Biochemist: How can a small helical protein grip a surface where tyrosine rings and greasy side chains lie among charged lysines? The target is large ribosomal subunit protein uL11m from flowering plants (Mesangiospermae).

Target sequence: MATLKEILTRRPVSATIRLTVPAGGARPAPPVGPALGQYRLNLMAFCKDFNARTQKYKPDTPMAVTITAFKDNTFEFTVKSPSVTWYLKKAAGIESGSSRPGHVVASTLSVKHIYEIAKVKQSDPYCQYMPLESICKSIIGTANSMGIKVLNELE

Starting 82-residue minibinder: SEEIIDKMLRLIEKNPEKFEYMLDLFLELVQQSPGGPKDFREGLSPEQRRRLFSEMAREGEKEGLTEEEVEEILEVFIEMLQ

Backbone model:
Amino acid sequence: MATLKEILTRRPVSATIRLTVPAGGARPAPPVGPALGQYRLNLMAFCKDFNARTQKYKPDTPMAVTITAFKDNTFEFTVKSPSVTWYLKKAAGIESGSSRPGHVVASTLSVKHIYEIAKVKQSDPYCQYMPLESICKSIIGTANSMGIKVLNELE
Amino acid sequence: SEEIIDKMLRLIEKNPEKFEYMLDLFLELVQQSPGGPKDFREGLSPEQRRRLFSEMAREGEKEGLTEEEVEEILEVFIEMLQ
Repeated sequence: MATLKEILTRRPVSATIRLTVPAGGARPAPPVGPALGQYRLNLMAFCKDFNARTQKYKPDTPMAVTITAFKDNTFEFTVKSPSVTWYLKKAAGIESGSSRPGHVVASTLSVKHIYEIAKVKQSDPYCQYMPLESICKSIIGTANSMGIKVLNELE
Repeated sequence: SEEIIDKMLRLIEKNPEKFEYMLDLFLELVQQSPGGPKDFREGLSPEQRRRLFSEMAREGEKEGLTEEEVEEILEVFIEMLQ
């Protein structure tokens, strides 16, 4: 069955690969090497292009990558900023101690910080058409599900 | 509306990472559609909506979502664009 991307590009797709790659740190090593090598993609071309595109981010920022491999052995990829949960953990100061079972400490963030995260997420590919308010509401929802209290500051 | 916001919050509470994944997929599909986001804001044809639902349901099944859940998610995502 032809995917939507195959129809739009008129190029048969052989695979879609989703990875998390540190900004500036793509190398021909796991997880990138095996993932691309499995489809005989040009690994060095990917690493060079990815590292160039992610120079503006802090090193080791976990970037979300979606690679589309075509049957003619070419590929395209998109790079997105880290997940909302990653930003929330970092902003709440739990980035180093994340995932501790039973660590139920109320963390707080201001609405201003939520808007800063929302602006970053809005700049991702395909997200420019999403109203900032809608993104903020979803981020606040995610913060609440993680036990992070959002302060409604009127300043 | 408040009903859609409540649906969004419940979907996020169940699994925020799955919600974000499905949203990313939705936005990618919208951008790749022949009219792109413009068609979406002016209203999808029944055929376009069915096609979008089919793609999301296929990926949602891999994530353990029923078709009813995917339809609810799609409704929320459409509202989020407006």

Structural biologist: It has to cover nonpolar surface without stranding charges away from water. Every structure and binding effect here is computed, not measured. Each step swaps binder residues in the baseline, the best design so far, and only an improvement replaces it.

Biochemist: Where does leucine 29 to glutamate, with glutamine 31 to leucine, stand against the baseline?

Structural biologist: Behind it, by prediction. Leu29 originally packs against target Leu4, and Gln31 against target Tyr126. The variant cannot be placed reliably. Putting charge beside a leucine may hurt, but neither swap is isolated.

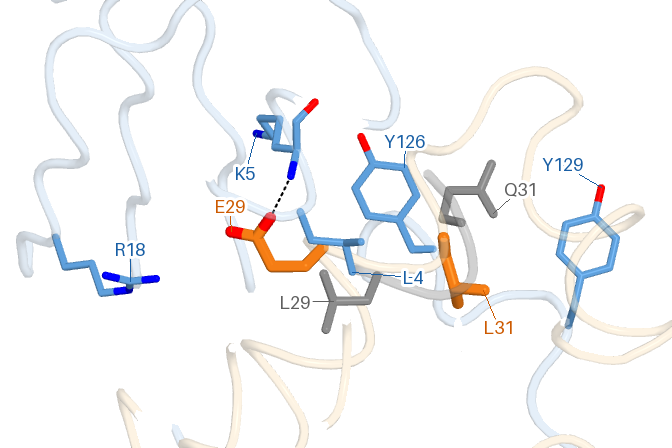
Leucine 29 to glutamate and glutamine 31 to leucine, old side chains gray and new orange, with target residues including Leu4 and Tyr126 in blue. Here and below, any dashes link polar atoms that lie close in one sampled model; a bond that most other predictions lack is treated as absent in the text.

Biochemist: Does serine 33 to alanine, with arginine 49 to leucine, weaken or strengthen association?

Structural biologist: It weakens predicted association. Neither original residue, in a loop and helix 4 respectively, steadily touches the target, and the variant's placement is uncertain, so contacts offer no explanation.

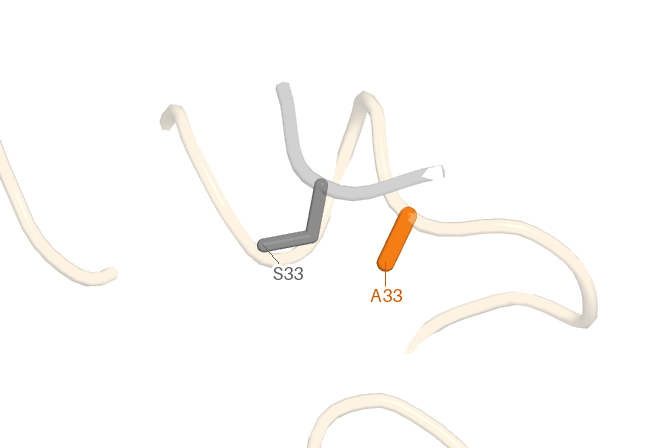
Serine 33 to alanine, overlaid on the earlier pose, with no target residue close enough to draw.

Biochemist: Does glutamine 32 to arginine tend to improve or spoil binding?

Structural biologist: Seemingly neither, in the model. Gln32 rests against target Leu8, whereas arginine only grazes target Thr9 and Tyr126. Binder Glu63 gains a salt bridge to target Arg18, perhaps offsetting the lost packing.

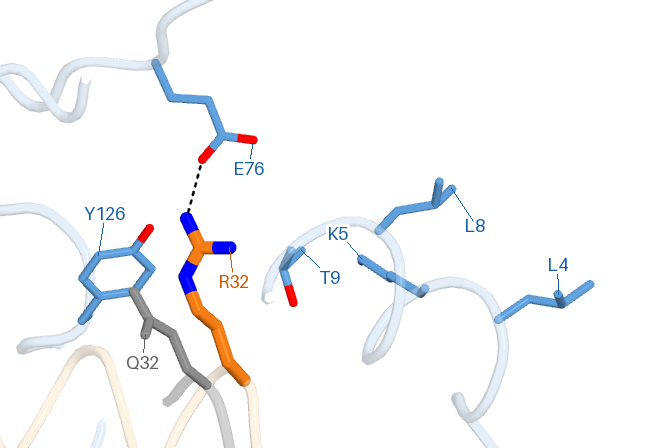
Glutamine 32 to arginine, with target Leu8, Thr9 and Tyr126.

Biochemist: Where does swapping both leucine 29 and leucine 44 to phenylalanine land?

Structural biologist: Below the baseline, as computed, with no dependable binding geometry. Leu29 meets target Leu4, while loop residue Leu44 has no steady target partner. The larger rings might crowd the interface or the binder's own fold.

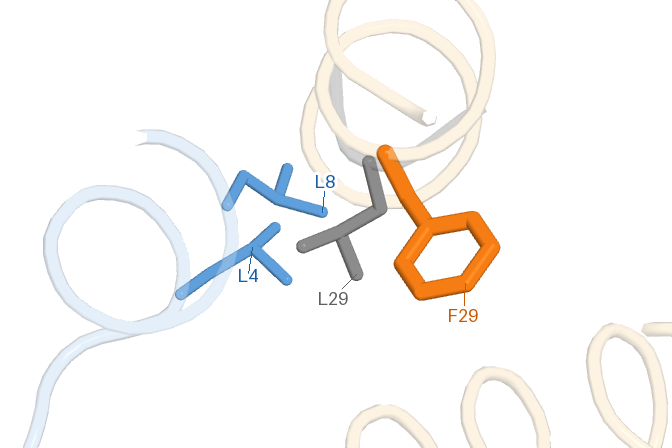
Leucine 29 to phenylalanine, with target Leu4 and Leu8.

Biochemist: What follows from glutamate 28 to tryptophan plus glutamate 55 to histidine?

Structural biologist: Decline, by prediction. Glu28 lies against target Tyr126, and Glu55 makes no lasting contact. The new complex is too uncertain to show whether added bulk or lost negative charge matters.

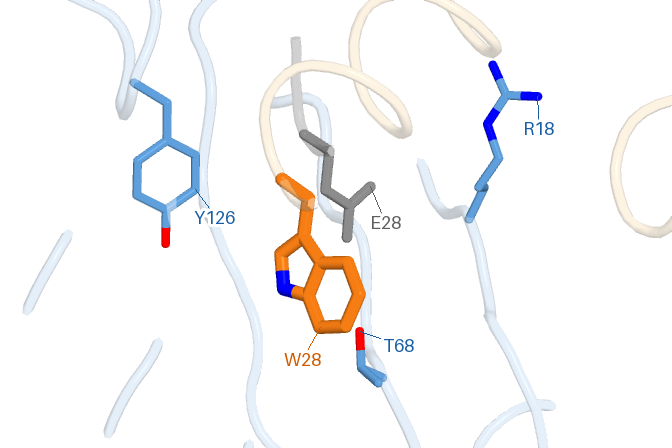
Glutamate 28 to tryptophan, with target Arg18, Thr68 and Tyr126.

Biochemist: Does the glutamine 31 to alanine variant bind less well?

Structural biologist: No, it is predicted to bind far better and becomes the baseline. Alanine keeps glutamine's contact with target Tyr126 and adds target Tyr129, which binder Leu81 now also meets. A methyl group probably fits against these rings more easily than a long polar side chain.

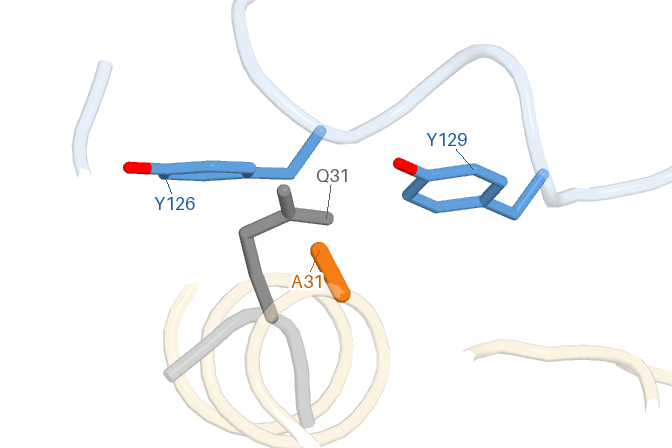
Glutamine 31 to alanine, with target Tyr126 and Tyr129.

Biochemist: Where does methionine 8 to alanine stand?

Structural biologist: Far behind in predicted binding. Met8 reaches from helix 1 to target Lys137 and Ser138; with alanine, no convincing arrangement emerges. Methionine's long, flexible chain probably fills space that a methyl cannot.

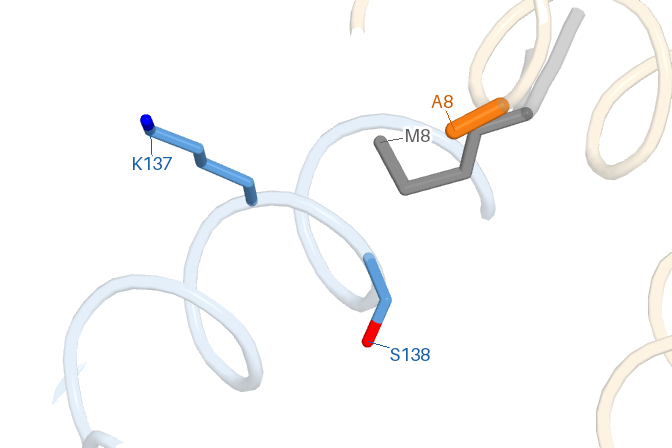
Methionine 8 to alanine, with target Lys137 and Ser138.

Biochemist: Does glutamate 63 to leucine weaken or strengthen association?

Structural biologist: It weakens it, in the model. Neither side chain holds a steady target contact here, so the cause is unclear. Elsewhere, binder Glu17 loses its hydrogen bond to target Thr85, while binder Arg58 picks up target Met1.

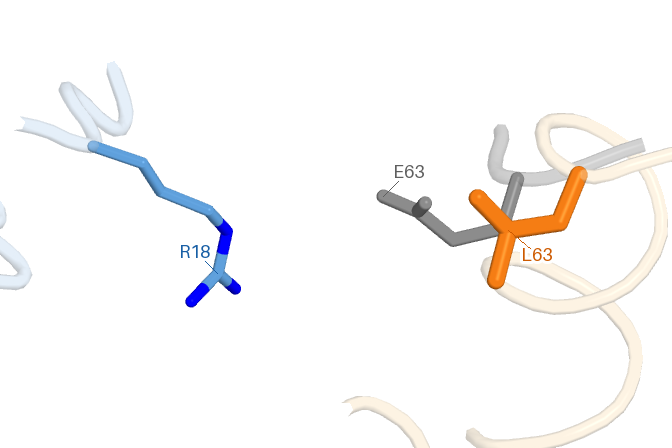
Glutamate 63 to leucine, with target Arg18.

Biochemist: With Ala31 in place, does glutamine 32 to arginine improve or spoil binding?

Structural biologist: It improves predicted binding and is kept. Gln32 now only brushes target Lys5, Ile7 and Tyr126. Arginine, long and charged, packs against target Leu8, forms a salt bridge with target Glu76 and hydrogen-bonds to Tyr126. Binder Glu28 gains a salt bridge to target Lys5, although binder Ala31 and Leu81 lose target Tyr129. A swap's value apparently depends on its neighbours.

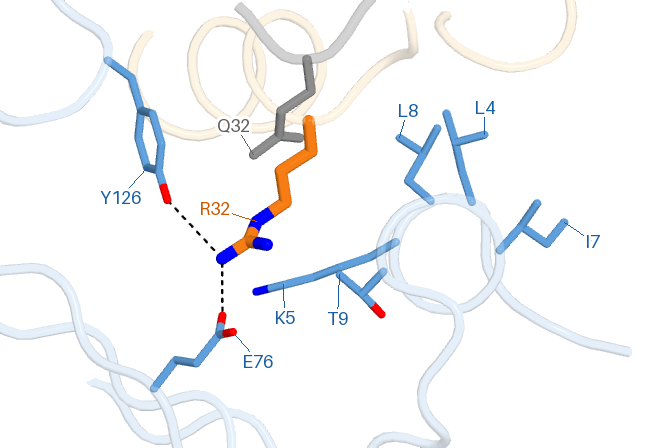
Glutamine 32 to arginine, with target Leu8, Glu76 and Tyr126.

Biochemist: Where does leucine 23 to phenylalanine, with glutamate 55 to aspartate, land?

Structural biologist: Far below the baseline, by prediction. Beforehand, Leu23 skims target Met130 and Glu55 leans on target Leu4; afterwards, the binder's position is unresolved. Either extra bulk or shorter reach could be responsible.

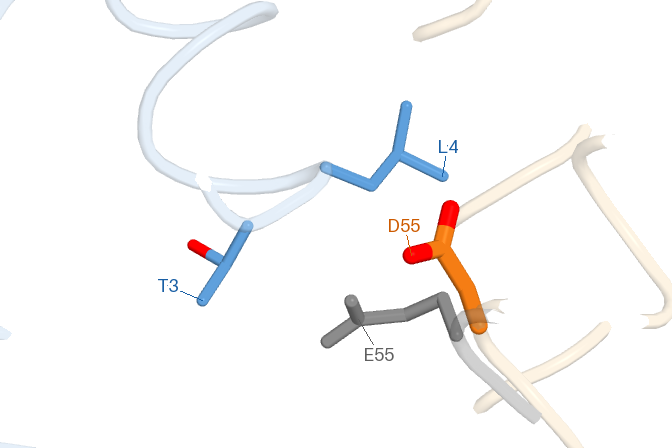
Glutamate 55 to aspartate, with target Thr3 and Leu4.

Biochemist: What about glutamate 13 to aspartate plus leucine 27 to serine?

Structural biologist: Improvement, as computed, and both carry forward. Either acid at 13 just grazes target Ser145. Leu27's packing against target Tyr126, Cys127 and Met130 gives way to a backbone hydrogen bond between Ser27 and target Tyr129. Binder Val30 and Leu81 gain packing on Tyr129, and binder Arg32 settles against Tyr126 while losing its salt bridge. Perhaps the smaller serine lets helix 2 sit better, but this step cannot separate the swaps.

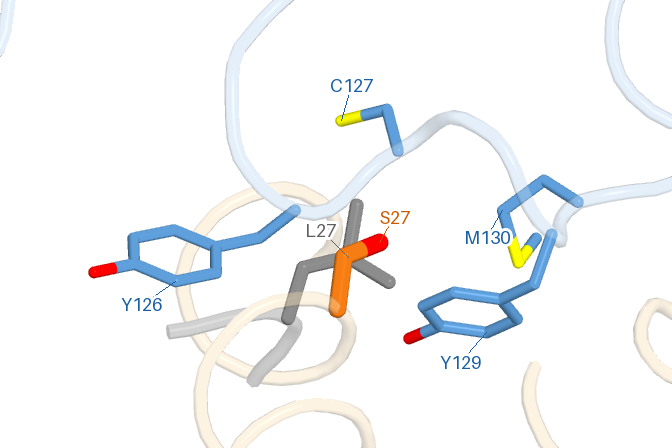
Leucine 27 to serine, with target Tyr126, Cys127, Tyr129 and Met130.

Biochemist: Does returning aspartate 13 to glutamate make it bind less well?

Structural biologist: No, about as well, by prediction. Both scarcely reach target Ser145. That points to Ser27 as the source of the preceding gain, though Asp13 stays.

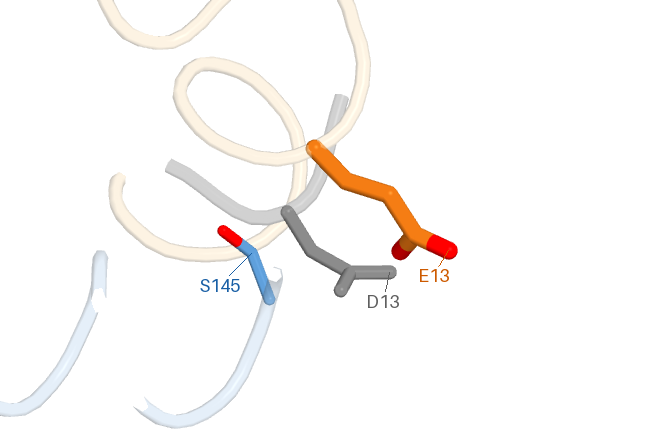
Aspartate 13 to glutamate, with target Ser145.

Biochemist: Where does aspartate 24 to tyrosine stand?

Structural biologist: Far behind, in the calculation, with no trustworthy placement. Asp24 sits against target Lys80, where a small acid plausibly suits the positive charge better than a bulky neutral ring.

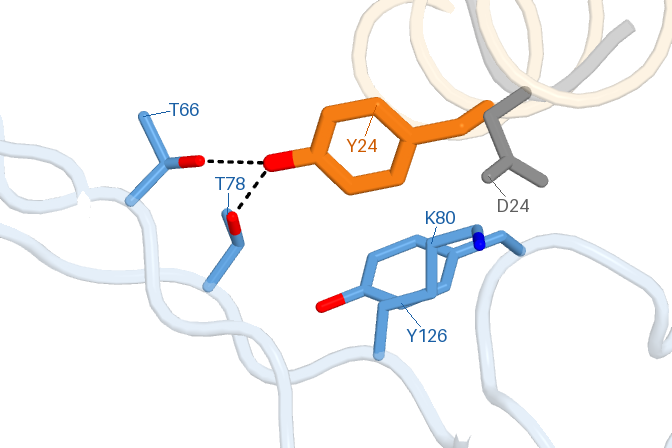
Aspartate 24 to tyrosine, with target Thr66, Thr78, Lys80 and Tyr126.

Biochemist: Does glutamate 28 to valine weaken or strengthen association?

Structural biologist: It weakens modelled association. Valine preserves the packing against target Tyr126 but cannot form glutamate's salt bridge to target Lys5, which suggests that the charge contributes.

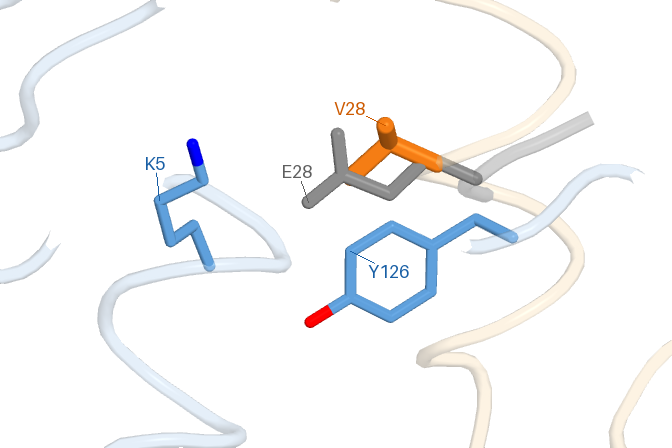
Glutamate 28 to valine, with target Lys5 and Tyr126.

Biochemist: Does valine 30 to leucine, with glutamine 82 to histidine, improve or spoil binding?

Structural biologist: Neither, by prediction, so the baseline stands. Both side chains at 30 meet target Tyr129, and neither at 82 finds a steady partner. Binder Arg32 regains its bridge to target Glu76 and binder Arg51 meets target Ile7, but binder Ser27 loses its hydrogen bond and binder Leu81 leaves target Met130. These shifts may cancel.

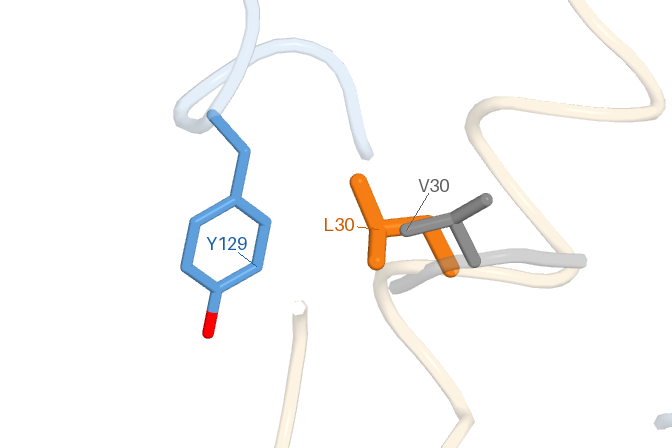
Valine 30 to leucine, with target Tyr129.

Biochemist: Where does methionine 80 to histidine land?

Structural biologist: Far below, in predicted binding. Met80, in helix 5, packs against target Met130 and Ser134, with a backbone hydrogen bond to the latter. Histidine merely brushes Ser134; its rigid, polar ring probably cannot mimic a flexible, greasy chain. New links from binder Arg32 to target Glu76 and binder Glu55 to target Leu4's backbone do not compensate.

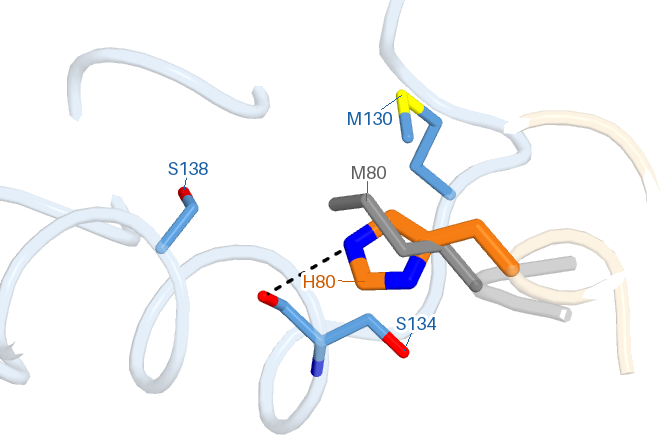
Methionine 80 to histidine, with target Met130, Ser134 and Ser138.

Biochemist: What does serine 27 to phenylalanine bring?

Structural biologist: Decline, predicted to be large. The ring contacts target Cys127 and Met130, but the backbone hydrogen bond with target Tyr129 disappears, and binder Pro16 loses target Thr85. With serine ahead of both leucine and phenylalanine, bulk here may push helix 2 out of position.

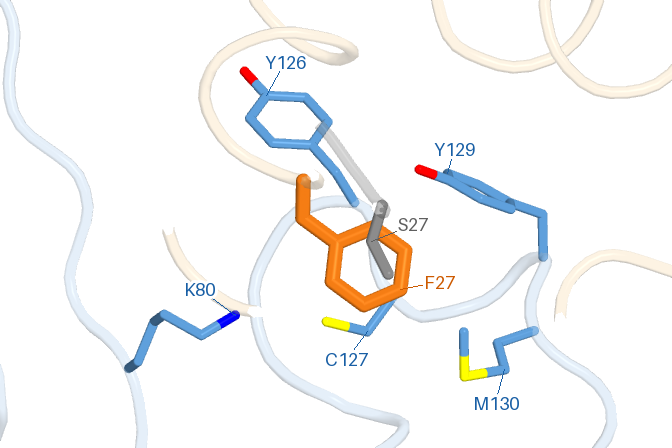
Serine 27 to phenylalanine, with target Cys127, Tyr129 and Met130.

Biochemist: Which design is best overall?

Structural biologist: The one combining glutamate 13 to aspartate, leucine 27 to serine, glutamine 31 to alanine and glutamine 32 to arginine. Its interface is confidently modelled, and its predicted binding is far better than the starting design's.

Final sequence: SEEIIDKMLRLIDKNPEKFEYMLDLFSELVARSPGGPKDFREGLSPEQRRRLFSEMAREGEKEGLTEEEVEEILEVFIEMLQ

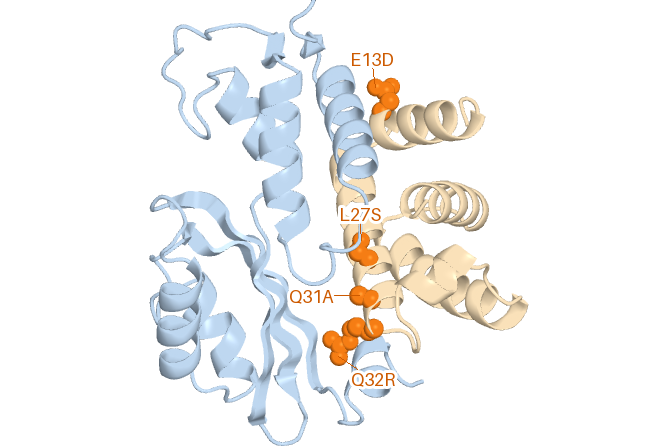
The final complex, target pale blue and binder pale orange, with side chains that differ from the start as orange spheres.

Biochemist: What does this target want from a binder?

Structural biologist: The predictions favor small residues, Ser27 and Ala31, where helix 2 meets the target's Tyr126 and Tyr129 loop, with valine or leucine at 30. Alongside Ala31, they favor a long, hydrogen-bonding Arg32. They also favor acids facing lysines: binder Asp24 by target Lys80, and binder Glu28 by target Lys5. Binder Glu20 likewise pairs with target Lys121, though no swap tests it.

Flexible nonpolar chains appear to anchor the flanking helices, with binder Met8 against target Lys137 and Ser138, and binder Met80 against target Met130 and Ser134. Leucine at 29 looks worth keeping, though only paired swaps support that. The predictions argue against aromatic bulk at 24 or 27, removing the charge at 28, shortening Met8 or replacing Met80 with a polar ring.